# Side-chain substitutions in a minibinder against a DUF3841 protein

This site on the DUF3841 domain-containing protein from Bacillales mixes aromatic and aliphatic side chains with histidines, carboxylates and loop backbone. A binder has to cover the nonpolar surface while leaving the polar groups with hydrogen-bond partners or access to water. All structures and outcomes described here are computed rather than measured.

Target sequence: MKLWTIQSFHAWEEALASGYLVGNVNFVWEEFLQPYHWMMEQMKNRLPNYRDEYPVWLWPDRPDLRHSGHMSKGKKAVLLEVNLNEENVLFSDFQAWHIVLANHYLALTEEEDLLFESGCGNMSIEESWQRIFNYDEIRQYEYWEGSEDLQAVTGAVPLSRIKHIKTFIGR

Starting binder sequence: DDDDDDDEEEEKEILELLNKALAKAKEKGITSFMGKFLFILEEFFKVYAKRAASGDEDDFLHYSILRAILDALKK

Structure prediction before any mutation:
Amino acid sequence: MKLWTIQSFHAWEEALASGYLVGNVNFVWEEFLQPYHWMMEQMKNRLPNYRDEYPVWLWPDRPDLRHSGHMSKGKKAVLLEVNLNEENVLFSDFQAWHIVLANHYLALTEEEDLLFESGCGNMSIEESWQRIFNYDEIRQYEYWEGSEDLQAVTGAVPLSRIKHIKTFIGR
Amino acid sequence: DDDDDDDEEEEKEILELLNKALAKAKEKGITSFMGKFLFILEEFFKVYAKRAASGDEDDFLHYSILRAILDALKK
């Protein structure tokens, strides 16, 4: 399957030198390490070839470089196309992932959120995060209206699976 | 037009958008943490390209936005 990622030019240079693209823990903010390690545990449980790498983040649709904010202003970046086997790719709801980053209970309705806050919830915070992988289901709820974006993660990506599309400067 | 001037301008833009989004959430009567977080995040994505959080330099803007939102909501 074809997927897309935007990377810093530095990350691309590191991949060219090492032979593969992989996530770098040194750029993960301390507050987000626990959510990242949680996602890596999901990858370990769901992806047969995963080797505990920090994730490479992917889009199922080609990013539109006419939009601003793909990279900090003035920073050199690359748009890469990657070709991966489906078995090595884990999709999730983009907006729902941000609730995991916030370390918050992922409710489907406001009523459920209030019930959890009052101690009447029927699952743990981490159990609620599994819902990000059921993205078709969560979109049925009014509380989740407004975005239907998917994201994906994979482990290390060999250069042989990567096509450089464009180098650009962040806007 | 150097990187330092661009970083200062971006931080100012982030704070302006955050304050506008907080005001809009209040006007709409959105009170829950999750409701406010999602609403504010979508206001930012009207201006900035949507991008998955990752662990490299191209996520720095995305993390700065998330941090600003979390700091505002955890008061």

The 75-residue binder meets the target mainly through its second and third helices and the loop between them. Each design is compared with the baseline, the best design up to that point, which is initially the starting sequence. Substitutions always refer to the binder.

## F45M and A52N

With F45M in helix 2 and A52N in the loop, the modelled interface is essentially unchanged. Methionine rests against target Phe94 as the phenylalanine does, and asparagine retains alanine's contacts with target Trp57 and Trp59. A flexible nonpolar chain apparently can stand in for the ring, at least in this pairing. Neither substitution is kept.

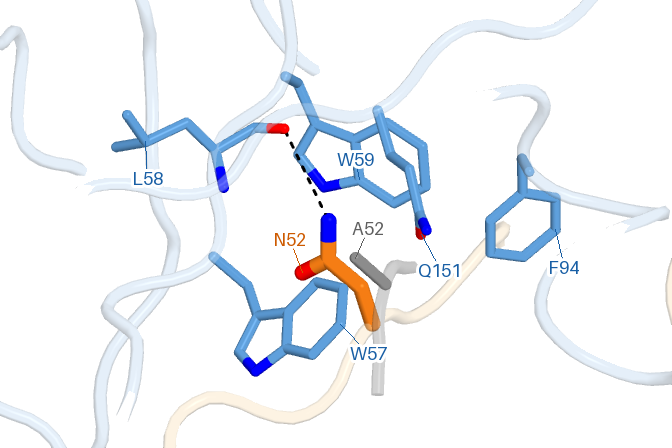
A52N beside target Trp57, Trp59 and Phe94, with the old side chain in gray, the new one in orange and target residues in blue. The close-ups each come from a single predicted structure, whose polar contacts are dashed; some don't hold up in repeat predictions, and the text doesn't count them.

## G35W

Placing G35W in helix 2 makes little difference to the modelled interface. Glycine only grazes target Tyr143, whereas tryptophan lies against Glu110, Glu142 and Tyr143. Covering this partly acidic patch with a large ring seems to offer no net benefit, and the baseline retains glycine.

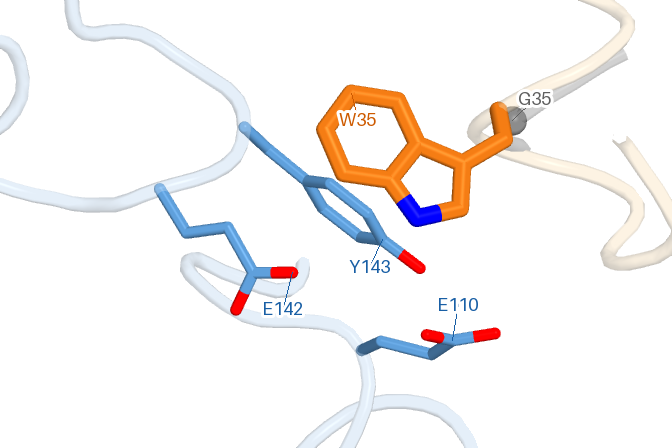
G35W with target Glu110, Glu142 and Tyr143.

## L38I and A53V

The modelled interface holds steady under L38I and A53V, which are not adopted. In helix 2, isoleucine meets the same target residues as leucine, Gln95, Ile99 and Trp144, as befits an isomer. In the loop, valine preserves the backbone hydrogen bond to target Trp57, exchanges the one to Tyr36 for packing, and loses contact with Trp97.

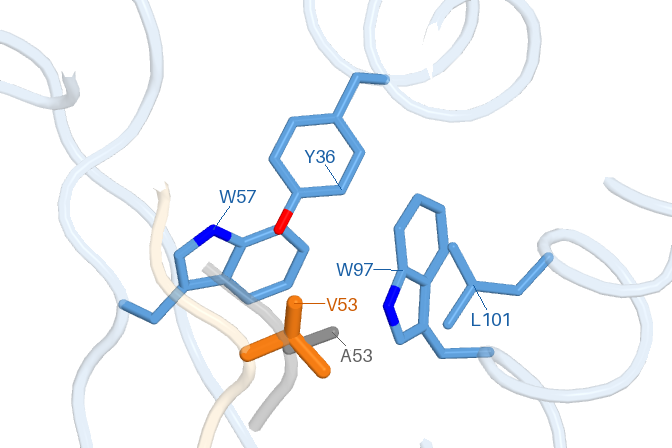
A53V among target Tyr36, Trp57, Trp97 and Leu101.

## F33N

The modelled interface deteriorates with F33N, at the start of helix 2. Phenylalanine lies against target His104, but asparagine gives up that contact and scarcely reaches Glu117. The small amide probably cannot replace the broad face that an aromatic ring offers a histidine, and phenylalanine stays.

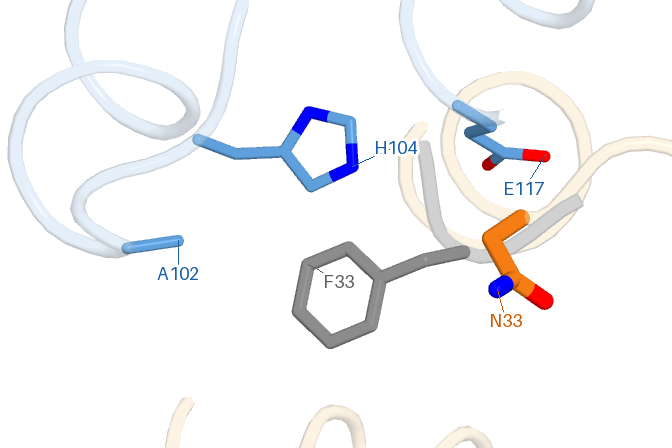
F33N near target Ala102, His104 and Glu117.

## E42I

E42I, in helix 2, causes the modelled interface to deteriorate and is discarded. Glutamate forms a hydrogen bond with target Gln95, while isoleucine, unable to do so, settles against Gly146 and Ser147. Binder Met34 and Leu38 also lose contact with target Ile99, so the cost may reflect both the missing bond and disturbed packing along the helix.

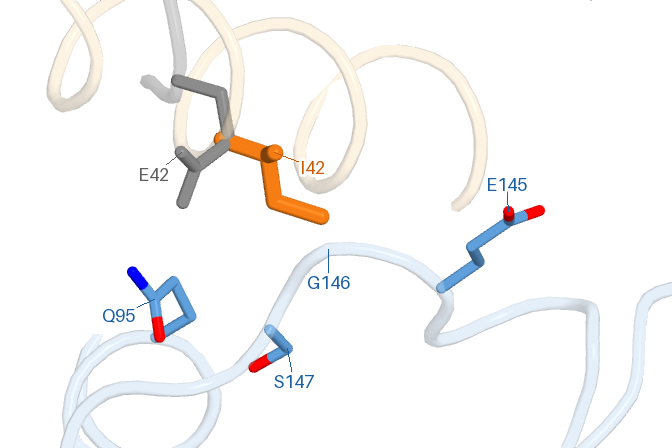
E42I with target Gln95, Gly146 and Ser147.

## R67Y

Introducing R67Y in helix 3 leaves the modelled interface about level. Arginine lies along target Trp29 and forms a salt bridge with Glu31. Tyrosine touches both without supplying a charge, which suggests that the ion pair is replaceable. The baseline stands.

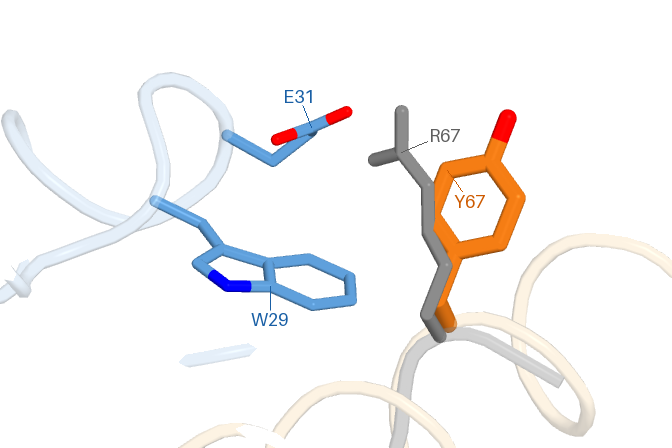
R67Y beside target Trp29 and Glu31.

## A49Q and H62T

When A49Q in the loop accompanies H62T in helix 3, the modelled interface deteriorates. Glutamine keeps alanine's contact with target His70 and adds His67, but the main-chain hydrogen bond to Ser68 disappears. Threonine hardly reaches target His98, with which the original histidine both packs and hydrogen-bonds. Either loss could be responsible, and both substitutions are dropped.

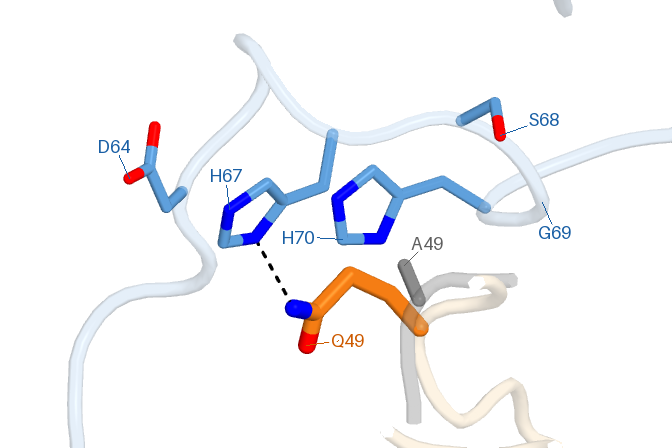
A49Q alongside target His67, Ser68, Gly69 and His70.

## E10Q and L66F

Together, E10Q and L66F have no appreciable effect on the modelled interface. In helix 1, glutamine loses glutamate's contact with target Ser72 and its hydrogen bond to the Lys73 backbone. In helix 3, phenylalanine keeps leucine's contact with target Phe32 and trades His98 for Leu101 and Ala102. The changes may offset each other or may each be minor, and neither is retained.

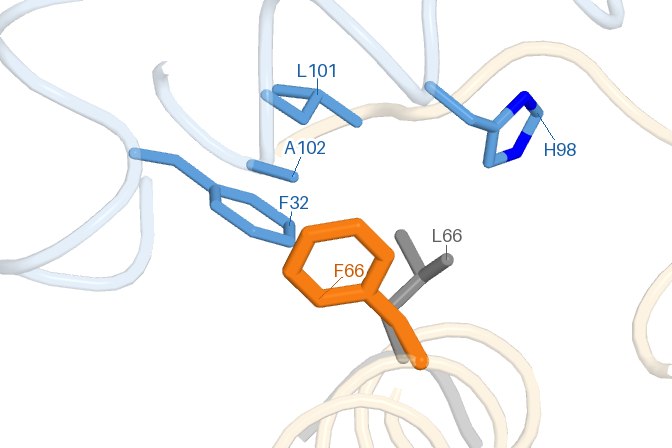
L66F among target Phe32, His98, Leu101 and Ala102.

## D3A

The modelled interface is much the same after D3A, near the beginning of helix 1. Neither aspartate nor alanine makes a persistent contact with the target, so this charge probably matters little to the site. The baseline is unaltered.

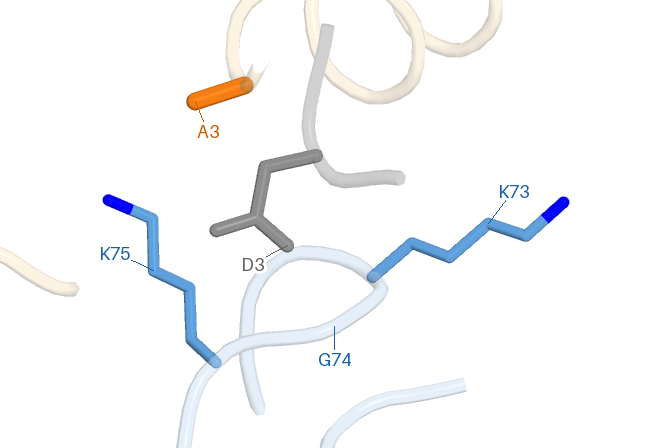
D3A shown with target Lys73, Gly74 and Lys75.

## M34Y and Y63W

Combining M34Y and Y63W makes the modelled interface deteriorate. In helix 2, methionine nestles among target Ile99, Leu106, Ala107, Tyr143 and Trp144. Tyrosine loses Leu106 while adding Asp113 and a hydrogen bond to the Tyr105 backbone.

In helix 3, tryptophan keeps contact with target Trp29 and Phe32, reaches Val28 and Leu101, and replaces the hydrogen bond to Tyr36 with one to the Phe27 backbone. The bulkier residues may fit less well despite their new contacts, although neither can be singled out. The pair is set aside.

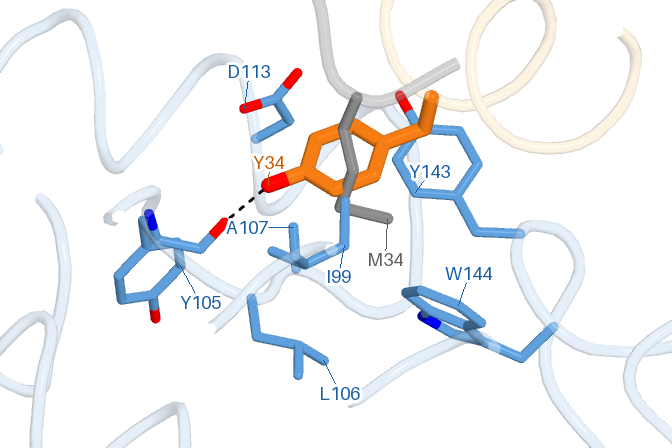
M34Y surrounded by target Ile99, Tyr105, Leu106, Ala107, Tyr143 and Trp144.

## D59E and R67A

D59E with R67A produces no clear shift in the modelled interface, and the baseline remains. Neither acidic residue at loop position 59 engages the target consistently. Alanine at position 67 gives up the salt bridge to target Glu31 and most contact with Trp29, further suggesting that the arginine contributes little.

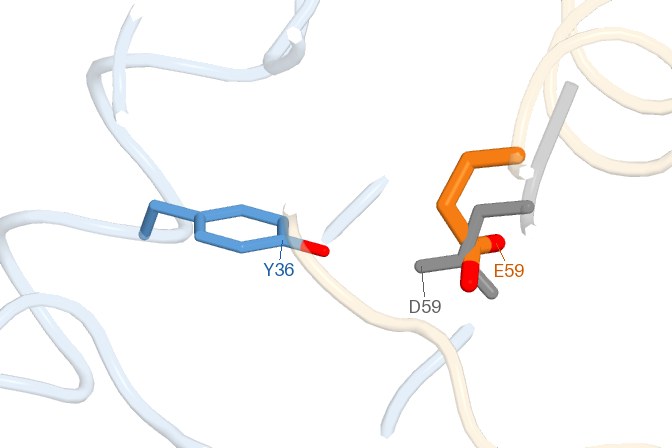
D59E shown with target Tyr36.

## K50Y

The loop substitution K50Y leaves the modelled interface comparable to the baseline and is not adopted. Lysine touches target Trp59 and Phe94 and pairs with Asp149, whereas tyrosine retains only Phe94. New hydrogen bonds elsewhere, including one from binder Glu42 to the target Ser147 backbone, may compensate, or the salt bridge may simply be dispensable.

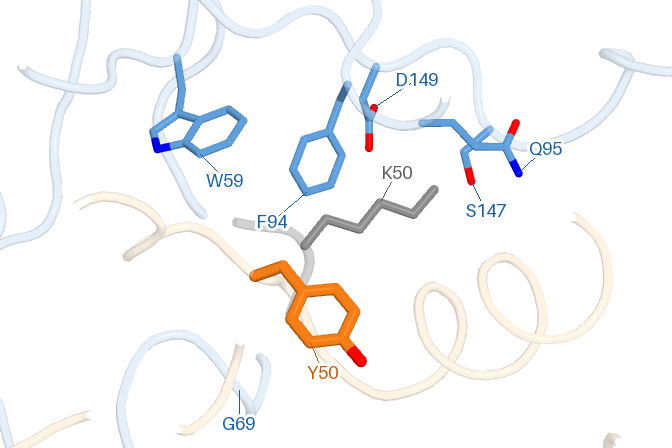
K50Y near target Trp59, Phe94 and Asp149.

## F45W

With F45W in helix 2, the modelled interface improves. Phenylalanine contacts target Phe94, while tryptophan spans both Phe94 and His98 and forms a hydrogen bond with Gln95. The indole's wider face and ring NH plausibly suit this junction of aromatic and polar groups, offering more than phenylalanine or methionine can. This design becomes the baseline.

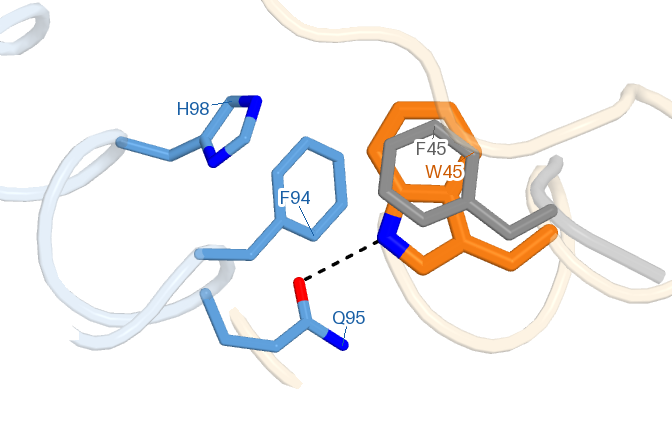
F45W beside target Phe94, Gln95 and His98.

## F33T and V47Q

The modelled interface deteriorates sharply when F33T and V47Q are made at opposite ends of helix 2. Threonine only brushes target His104, against which phenylalanine sits, and position 47 loses its backbone hydrogen bond to target Ser68. Removing the ring probably contributes, given the F33N result, but its share of this larger decline is unresolved. Both are rejected.

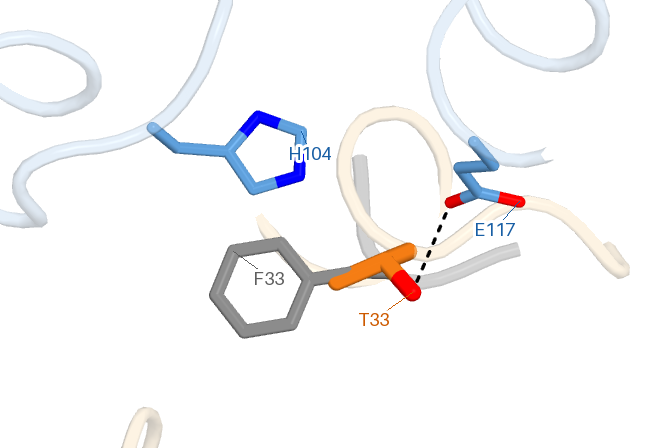
F33T with target His104 and Glu117.

## L70Y

L70Y, in helix 3, brings a large deterioration of the modelled interface, so leucine stays. Both side chains touch target Ala102, and that contact does not explain the result. Elsewhere, binder Tyr63 loses contact with target Val28, and binder Trp45 loses its hydrogen bond to target Gln95. One possibility is that the longer, polar-tipped ring disturbs how the helices sit.

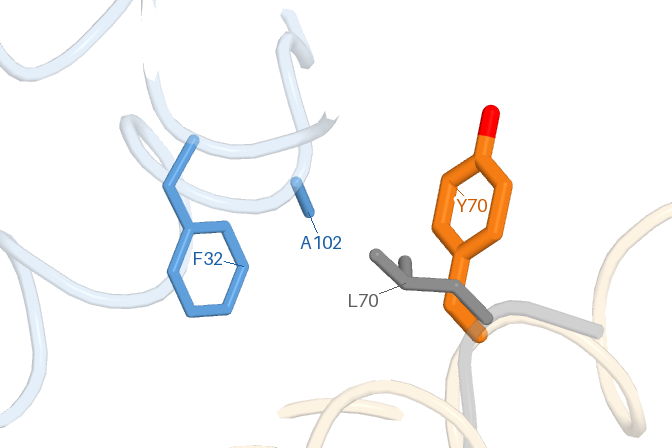
L70Y next to target Phe32 and Ala102.

## L38R and K50E

Under L38R and K50E, the modelled interface stays roughly where it is. Arginine preserves leucine's contacts with target Ile99 and Trp144, presumably through its aliphatic stem, and hydrogen-bonds to the Tyr143 backbone. Glutamate still touches target Trp59 and Phe94 but puts a negative charge near Asp149 in place of the salt bridge. That ion pair again appears nonessential. Neither substitution is carried forward.

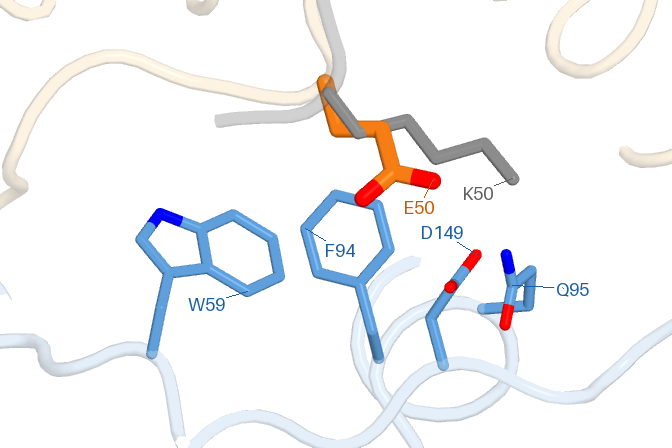
K50E near target Trp59, Phe94 and Asp149.

## G35K and R51A

Pairing G35K with R51A improves the modelled interface, and both join F45W in the baseline. In helix 2, lysine lies against target Tyr143 and hydrogen-bonds to its backbone, where glycine makes only slight contact. In the loop, alanine loses arginine's hydrogen bond to the target His70 backbone and just skims Trp59 and Phe94.

Lysine may supply a polar contact that tryptophan at position 35 does not, or the smaller alanine may ease the loop's fit, but no design separates these effects. Binder Trp45 now rests against target Gln95 without the hydrogen bond, suggesting that its surface matters more than that bond.

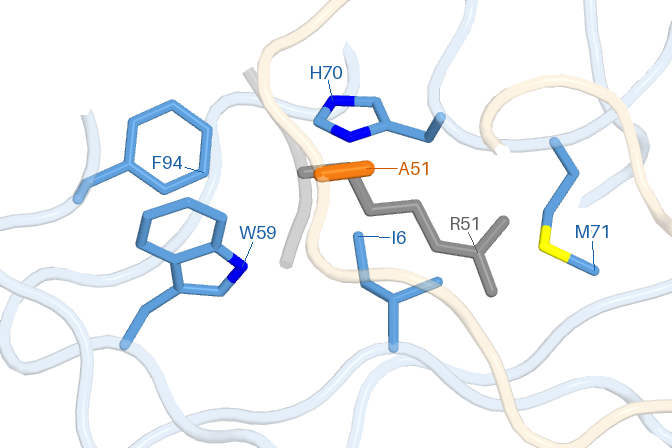
R51A among target Trp59, His70, Met71 and Phe94.

## A53L

A53L has little effect on the modelled interface and is not kept. This loop position maintains its backbone hydrogen bond to target Tyr36, and leucine adds contact with Leu101. As with valine, extra nonpolar bulk appears to be accommodated without benefit.

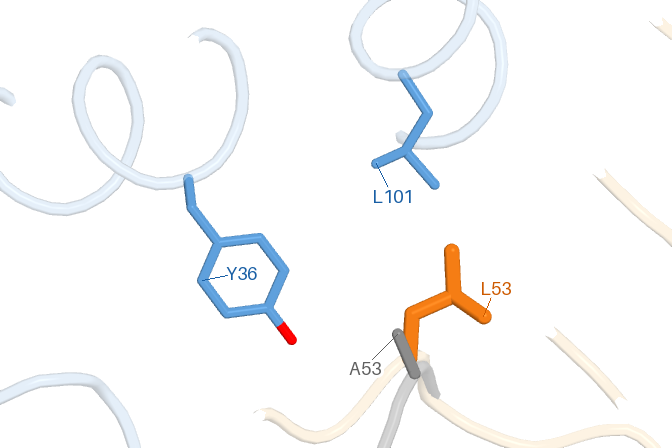
A53L with target Tyr36 and Leu101.

## The final design

The best design overall carries G35K, F45W and R51A. Its modelled interface improves on that of the starting binder and is predicted with confidence.

Final binder sequence: DDDDDDDEEEEKEILELLNKALAKAKEKGITSFMKKFLFILEEFWKVYAKAAASGDEDDFLHYSILRAILDALKK

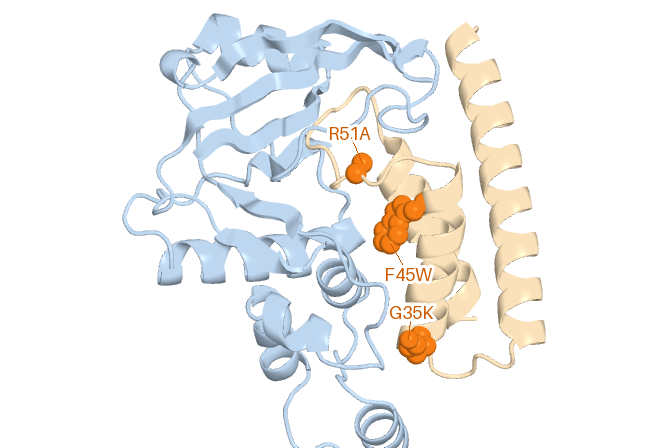
The whole final complex, with the target in pale blue, the binder in pale orange and the side chains changed by G35K, F45W and R51A as orange spheres.

## What the predictions favor

The predictions favor a largely nonpolar face on helix 2. This comprises an aromatic ring at binder position 33 against target His104, with binder Met34, Phe37, Leu38 and Leu41 covering the region around target His98, Ile99 and Trp144. Tryptophan is preferred at position 45, across target Phe94 and His98. Lysine at 35, reaching target Tyr143, is favored together with alanine at 51.

The backbone of binder residues 47, 49 and 53 supplies hydrogen bonds to target Ser68 and Tyr36. On helix 3, binder Tyr63, Leu66 and Leu70 provide aromatic and aliphatic cover for target Phe32. The salt bridges from binder positions 50 and 67 appear replaceable.

The predictions argue against a small polar residue at 33, tyrosine at 70 and isoleucine at 42, although binder Glu42 has no steady target contact in the final model. A49Q with H62T, M34Y with Y63W, and F33T with V47Q are disfavored as pairs. Added bulk is favored only where it suits the local surface, since extra contacts alone do not reliably improve the modelled interface.